# Ranking antibody Fv variants against a Rop family protein

The starting design is an antibody Fv set against a helical face of a bacterial Rop family plasmid primer RNA-binding protein. Every structure and outcome here is computed, and none is measured.

Target: MTDEELKNLEKEGRKLKRKSQEWASQLHDLVEDRLPAGYEELPTMSQSAYDACKAWADANARLMAATETAS

Starting design: VH: QVQLQQSGPRLVRPSQTLSLTCAISGDSITGSRNYWSWIRQSPSRGLEWLGRTSYFPFWEDDYAVSVKSRITVNPDTSRNQFTLQLNSVTPEDTALYYCARDRLLKESFSFILDYWGQGTLVTVSS VL: QSALTQPASVSGSPGQSITISCTGTSSDVVDLDDLSWYQQHPDKAPKVLLYEVSKRPSGVSSRFSGSKSGNTASLTISGLQAEDQADYHCSSERLSDNWVFGGGTKLTVL

Modelled complex:
């Protein structure tokens, strides 16, 4: 992985983390404030939160692997 | 209308702890996409970001490498305020300290410092 | 040394256009797509003028515009007015920390 590719991965990973945190915040608000009435939102919101967190986890794993081999 | 009001002592002795408070009105410290930063300004270093805290759904902190071993940013949700604590100060910590709202932008997931406190000049001297 | 370099000062006459540059000098600043500009009058806190290179918050005059080319961002103030006399700071996200600021540029209106 080139230095430019590594820097782009780090930048993307930080944005993916912020996106995943926003979905986690929305899920938290649903659970705390809007259930049981809002139960129909759960499947879609949970999938969106999972997808965002998974995208971050995949990018973070690539970053950790690249950082270890570069040292 | 968002306003940040700072308070805290203006003179601190070397090796002691600098402590400042930023009270928030017109917004919630736990508000979505709200991060809360401390920045300082000195003639020799210009503007220097120190650290921030954010609610998600747990409190998360980010600190500048240069102060990471000495800094804590503490939220207080019951008073809708956050504090800066900087340990083991030296005269090089003399600066004008600002708190600011560090707003996460929805489309780009980048930040903007859109509201600032009035500033507190802190002198570190014997 | 800051990862963002600005000229120490610039000057212009009322009605002229002036440009303030901000150049990335560290690989720790990946690109300038998130670059912001802040205006700071004496004894006042900074106020955001531009973000994401060229976007203006509500209430900021269209006389303020921004661009970038390569590793240099530019703030342009058209129709210079006396109240534009202030310090101007650029800032960007840094990989190792969240914010880095340029050293600032003092604008004098002659």
């Amino acid at each position: 992985m080139t230095d430019e590719e590594l820097k782009n991965l780090e930048k993307e990973g930080r944005k993916l983390k912020r996106k995943s945190q926003e979905w986690a915040s929305q899920l938290h608000d649903l659970v705390e404030d809007r259930l049981p009435a809002g139960y129909e939102e759960l499947p879609t919101m949970s999938q969106s939160a999972y997808d965002a967190c998974k995208a971050w986890a995949d990018a973070n794993a690539r970053l950790m692997a690249a950082t270890e081999t570069a040292s | 209308q968002v306003q940040l009001q700072q308070s805290g002592p203006r003179l601190v002795r070397p090796s002691q702890t600098l402590s400042l408070t930023c009270a928030i009105s017109g917004d919630s410290i736990t508000g979505s996409r709200n991060y809360w930063s401390w920045i300082r300004q000195s003639p020799s270093r210009g503007l220097e970001w120190l650290g921030r805290t954010s609610y998600f759904p747990f409190w998360e902190d980010d600190y500048a490498v240069s102060v990471k071993s000495r800094i804590t940013v503490n939220p207080d949700t019951s008073r809708n305020q956050f504090t800066l604590q900087l340990n083991s100060v030296t005269p090089e910590d003399t600066a004008l300290y600002y708190c600011a709202r560090d707003r996460l932008l929805k489309e780009s997931f980048s930040f903007i410092l859109d509201y600032w406190g009035q500033g507190t000049l802190v002198t570190v001297s014997s | 040394q800051s990862a963002l370099t600005q000229p120490a000062s610039v000057s212009g006459s009322p009605g002229q256009s002036i440009t303030i540059s901000c150049t990335g000098t560290s690989s720790d600043v990946v690109d300038l797509d998130d670059l912001s500009w802040y205006q700071q009058h004496p004894d006042k806190a900074p106020k955001v003028l531009l973000y994401e290179v060229s976007k203006r918050p509500s209430g900021v005059s269209s006389r303020f515009s921004g661009s970038k080319s390569g590793n240099t961002a530019s703030l342009t103030i058209s129709g210079l007015q006396a109240e534009d006399q202030a310090d101007y700071h650029c800032s960007s996200e840094r990989l190792s920390d969240n914010w880095v600021f340029g050293g600032g540029t003092k604008l004098t209106v002659l």

Numbering is sequential along each chain, not by an antibody scheme. The light chain meets a basic stretch, where light-chain D31 pairs with target K11 and light-chain E93 with target R14 and R18. Heavy-chain L104, F109 and F111 gather around target R18. Farther along, heavy-chain R33 pairs with target E22, and CDR-H2 lies over target Q21, A24 and H28.

## Round 1

Heavy-chain R52Q is evaluated for binding, and the predicted call is strongly unfavorable. This CDR-H2 arginine sits near target R18, so removing its charge might be expected to ease repulsion. The variant cannot be placed reliably, however, and the contacts leave the loss unexplained.

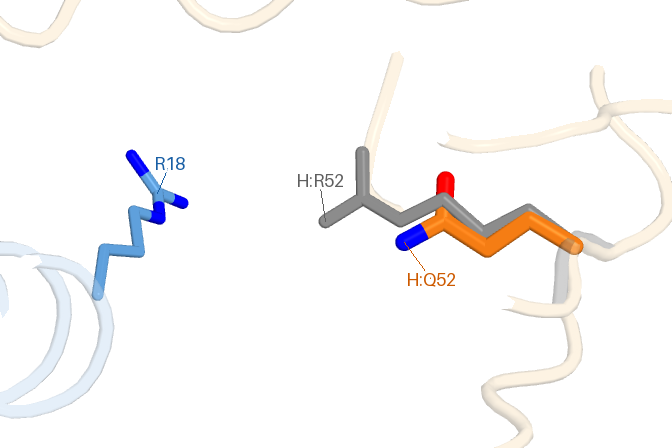
Heavy-chain R52Q overlaid on the earlier pose near target R18, with the old side chain gray, the new orange and target residues blue. Dashes in these pictures mark polar contacts in a single prediction; the description keeps to bonds found in a majority of the models.

## Round 2

With heavy-chain F56R and F109Y, predicted binding comes out stronger than for the incumbent. In CDR-H3, Y109 keeps the ring's contacts with target R18 and K19, adds packing against K15 and hydrogen-bonds to E22, plausibly through its hydroxyl. In CDR-H2, R56 stays against target Q21 but leaves A24. This round cannot divide the credit, and both mutations carry forward.

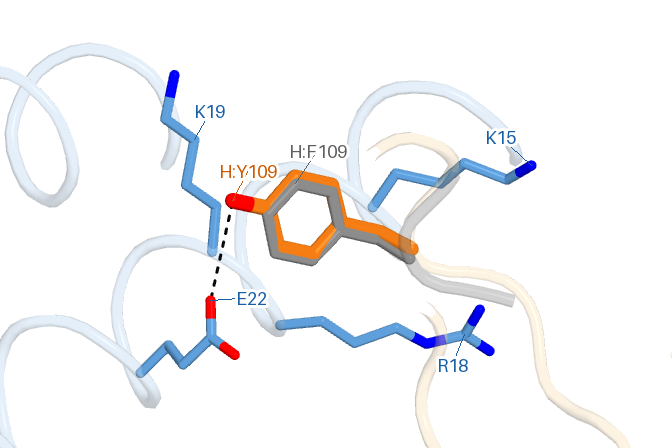
Heavy-chain F109Y with target K15, R18, K19 and E22.

## Round 3

My read on light-chain R94T: probably a gain in predicted affinity. The CDR-L3 arginine only grazes target R14 in this comparison, while threonine makes a backbone hydrogen bond to it. Light-chain V30 gains packing against target K7, and light-chain D34 loses its salt bridge to target K15. The β-branched residue may seat the loop better, though the starting model also shows that backbone bond. T94 is kept.

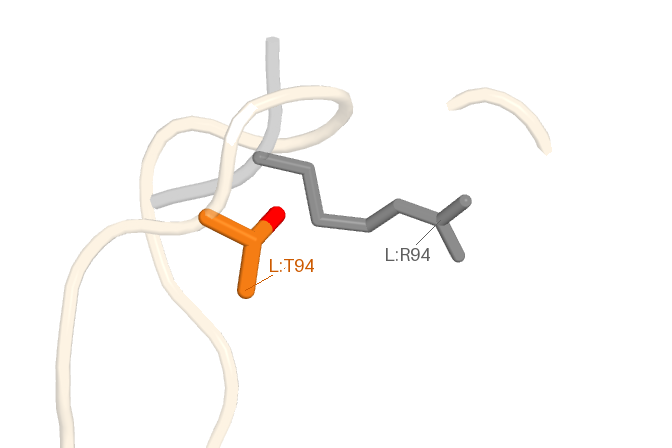
Light-chain R94T, with no target residue near enough to draw.

## Round 4

Under light-chain S27Y, interaction with the target is predicted to be disfavored. This CDR-L1 position keeps its backbone hydrogen bond to target K7 but trades a side-chain hydrogen bond for packing. A small polar group may suit that lysine better than a bulky ring.

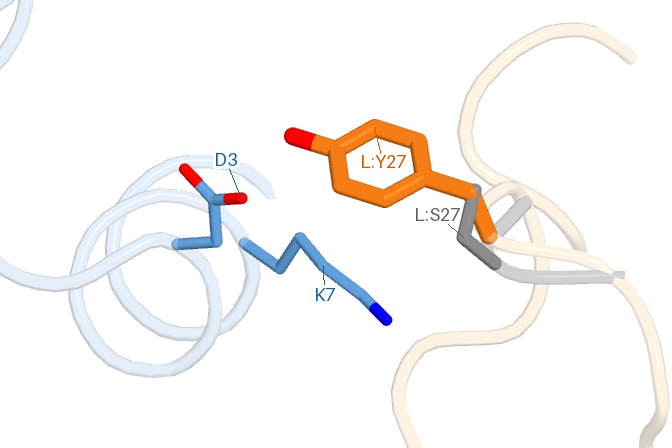
Light-chain S27Y with target D3 and K7.

## Round 5

Heavy-chain E60Q is predicted to bind on par with the incumbent. Both side chains hydrogen-bond from CDR-H2 to target Q21, suggesting that the charge is dispensable. The incumbent keeps E60.

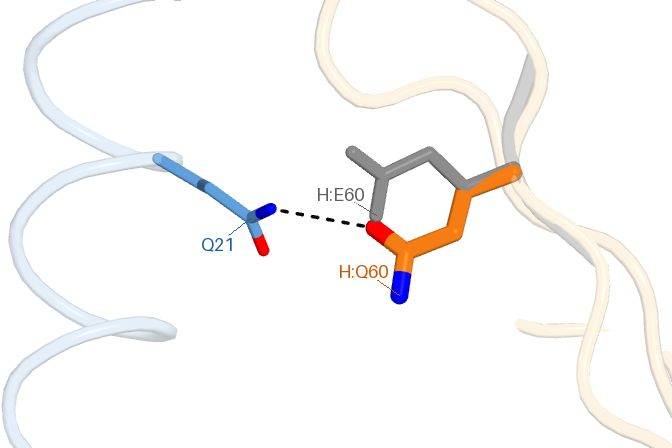
Heavy-chain E60Q with target Q21.

## Round 6

The variant with heavy-chain R33S and light-chain T94D engages the target less strongly than the incumbent in the model. In CDR-H1, a hydrogen bond replaces the salt bridge and packing with target E22, while light-chain D94 loses the backbone bond to target R14. New salt bridges, from heavy-chain R56 to target E22 and light-chain D97 to target R14 and R18, apparently fail to compensate. Either mutation, or both, could be responsible.

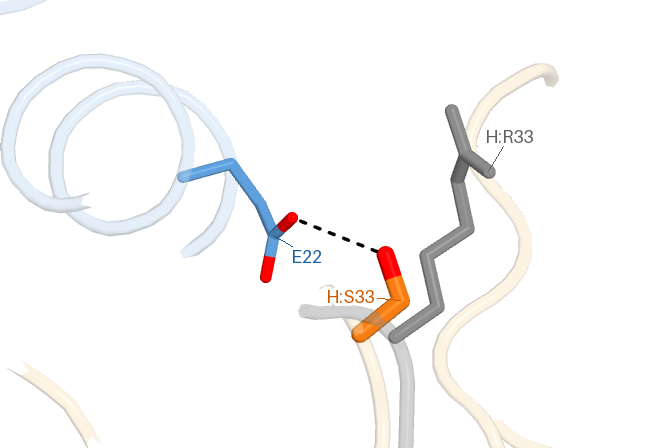
Heavy-chain R33S with target E22.

## Round 7

Heavy-chain Y109E is evaluated for binding, and the computed call is strongly unfavorable. Tyrosine lies against target K15, R18 and K19, whereas glutamate hardly reaches R18. Heavy-chain L104 and light-chain D31 also lose packing. Complementary charge seems a poor substitute for a ring resting on these long basic side chains.

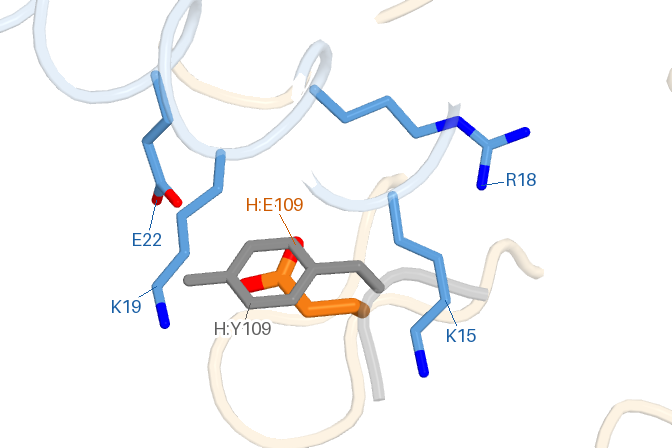
Heavy-chain Y109E with target K15, R18, K19 and E22.

## Round 8

With heavy-chain Y55R, modelled binding comes out stronger than for the incumbent. The CDR-H2 tyrosine only brushes target S25 and H28, while arginine forms a salt bridge with target D29. Its reach and charge probably put an underused position to work. R55 joins the incumbent.

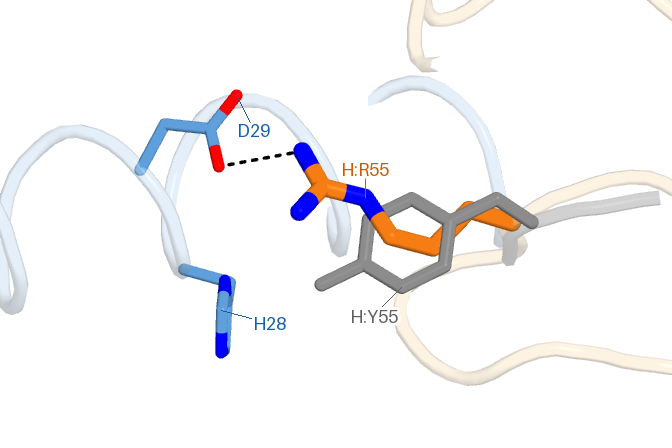
Heavy-chain Y55R with target H28 and D29.

## Round 9

My read on heavy-chain R55Y with Y109F: probably a large loss in predicted affinity. The salt bridge to target D29 disappears. Phenylalanine holds on to target R18 but lacks the hydrogen bond to E22 and the packing against K15 and K19. Both reversions plausibly contribute, but their shares are not isolated.

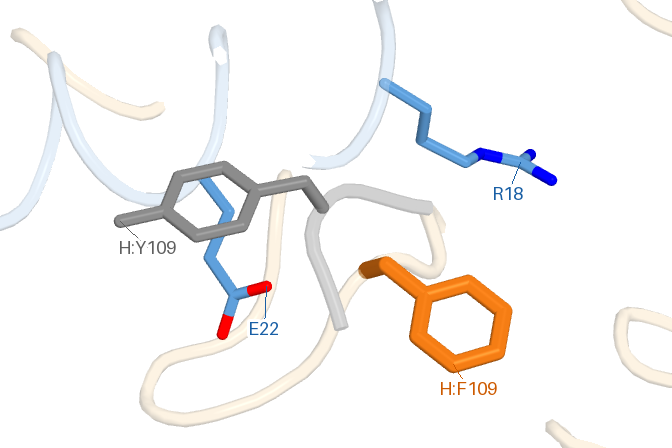
Heavy-chain Y109F with target R18 and E22, the old binder overlaid on the new pose.

## Round 10

Under heavy-chain Y109R, interaction is expected to be disfavored. Arginine still lies against target K15 and K19 and keeps the backbone bond to R18. It gives up packing with target R18 and the E22 hydrogen bond, and brings positive charge near K19, any of which may explain the decline.

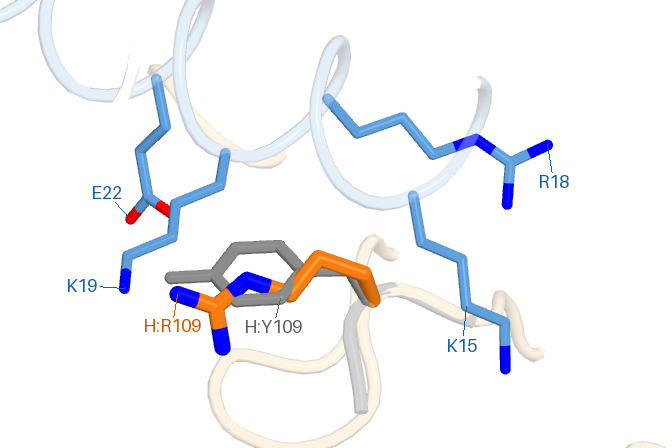
Heavy-chain Y109R with target K15, R18, K19 and E22.

## Round 11

Light-chain E93R gives a predicted binder far poorer than the incumbent. Salt bridges from CDR-L3 to target R14 and R18 give way to a positive charge beside R18, and heavy-chain Y109 loses packing with target K15 and R18. Light-chain D97 picks up a bridge to target R18, apparently too little to offset the charge reversal.

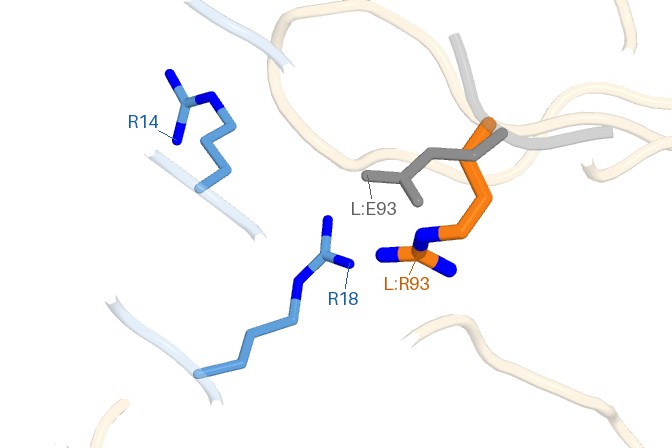
Light-chain E93R with target R14 and R18.

## Round 12

The heavy-chain R56F variant is modelled to engage the target less strongly than the incumbent. Phenylalanine rests on target S25 and H28 instead of Q21. Heavy-chain R55 loses its bridge to target D29, and heavy-chain P57 comes away from target H28. Arginine may therefore help by keeping its neighbors in position.

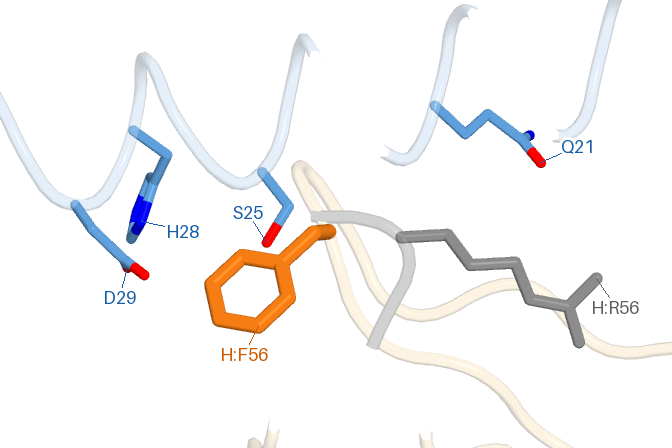
Heavy-chain R56F with target Q21, S25, H28 and D29.

## Round 13

Light-chain D34Q is evaluated for binding, and the predicted call is unfavorable. Contact from this CDR-L1 position is marginal, with target K11 before and K15 after. Elsewhere, light-chain V30 leaves target K7 and N8, and heavy-chain E60 loses its bond to target Q21. Direct contacts explain little, though negative charge near the lysines may matter.

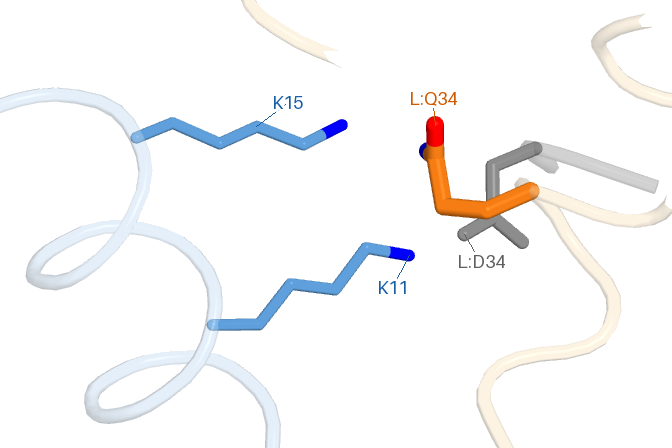
Light-chain D34Q with target K11 and K15.

## Round 14

With heavy-chain L104Q, computed binding comes out far weaker than for the incumbent. The CDR-H3 leucine presses against target R18, whereas glutamine hydrogen-bonds to that residue's backbone and leans on target E22. The pose shifts, bringing heavy-chain S32 to target H28 and D29 and breaking the heavy-chain R55 salt bridge. A nonpolar side chain here probably helps hold the Fv in register.

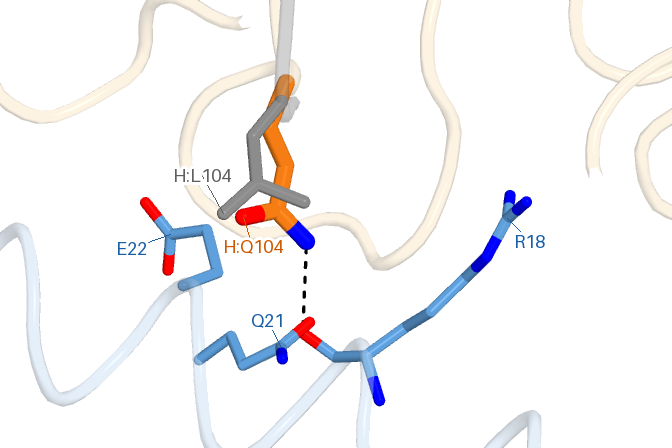
Heavy-chain L104Q with target R18, Q21 and E22, the old binder overlaid on the new pose.

## Round 15

My read on heavy-chain F58Y: probably no real difference in predicted affinity. The CDR-H2 phenylalanine only skims target H28 and tyrosine makes no lasting contact, so the position seems peripheral. F58 stays.

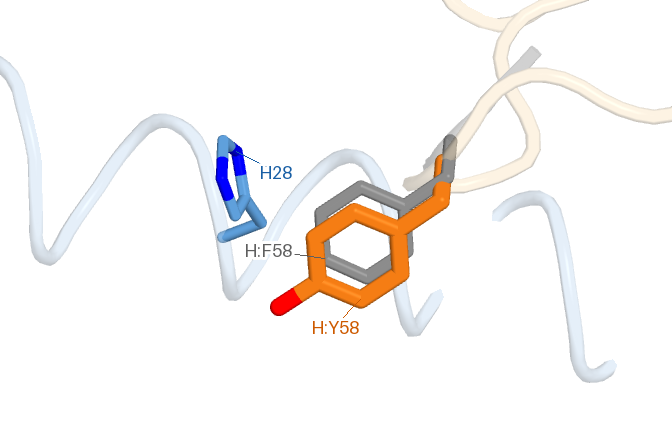
Heavy-chain F58Y with target H28.

## Round 16

Under heavy-chain P57V, interaction is predicted to be disfavored. Valine retains packing with target A24 and H28 but not S25, and heavy-chain R55 loses its bridge to target D29. Proline's constrained backbone may hold CDR-H2 in a shape that fits the helix.

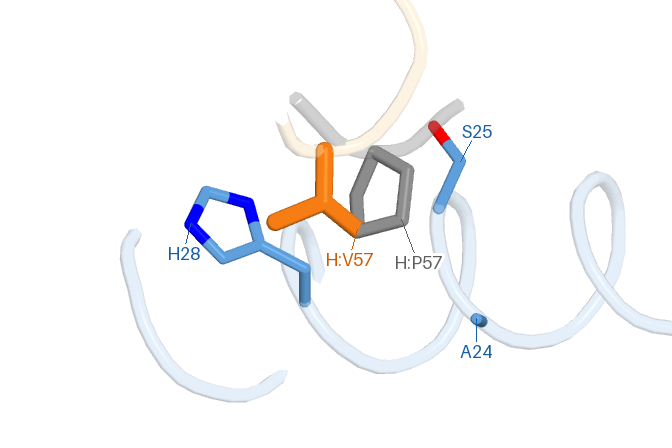
Heavy-chain P57V with target A24, S25 and H28.

## Round 17

Heavy-chain S32G is expected to bind about as well as the incumbent. Glycine drops a hydrogen bond from CDR-H1 to target Q26, which apparently contributes little. S32 stays.

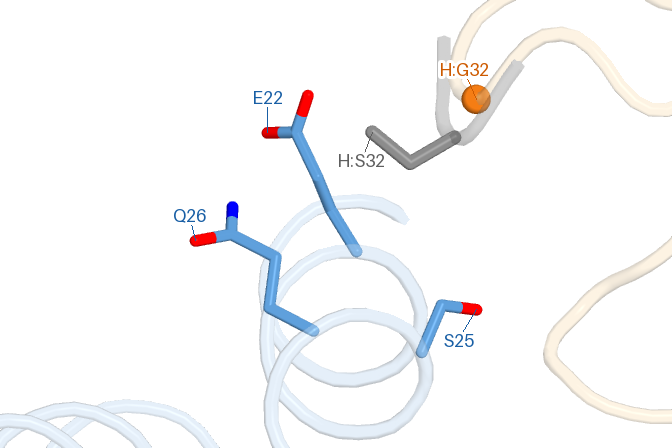
Heavy-chain S32G with target E22, S25 and Q26.

## The top-ranked design

The round 8 design ranks best overall, with predicted binding far better than the start. It carries heavy-chain Y55R, F56R and F109Y, and light-chain R94T, and its interface is modelled with confidence.

Final design: VH: QVQLQQSGPRLVRPSQTLSLTCAISGDSITGSRNYWSWIRQSPSRGLEWLGRTSRRPFWEDDYAVSVKSRITVNPDTSRNQFTLQLNSVTPEDTALYYCARDRLLKESYSFILDYWGQGTLVTVSS VL: QSALTQPASVSGSPGQSITISCTGTSSDVVDLDDLSWYQQHPDKAPKVLLYEVSKRPSGVSSRFSGSKSGNTASLTISGLQAEDQADYHCSSETLSDNWVFGGGTKLTVL

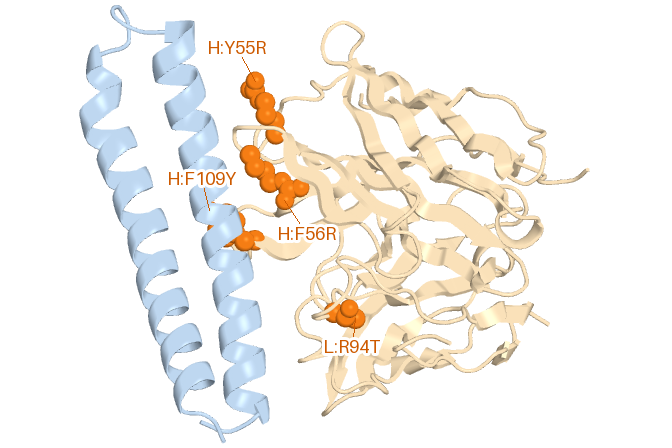
The final complex, with the target pale blue, the binder pale orange and side chains that differ from the start as orange spheres.

## What this target wants

The predictions favor charges matched along the helix. Acidic light-chain D31 and E93 meet target K11, R14 and R18, while basic heavy-chain R33 and R55 meet target E22 and D29. Around target R18 they favor nonpolar and aromatic packing, from heavy-chain L104 and Y109 alongside the unvaried F111. They also prefer heavy-chain R56 and a rigid P57 in CDR-H2, and small polar residues at light-chain 27 and 94.

They disfavor positive charge at light-chain 93, either charge at heavy-chain 109 and a polar amide at heavy-chain 104. Glutamine also fares poorly in place of heavy-chain R52 or light-chain D34, so an awkward or faint contact does not make a residue expendable. Only the modest changes at heavy-chain 32, 58 and 60 leave predicted binding about the same.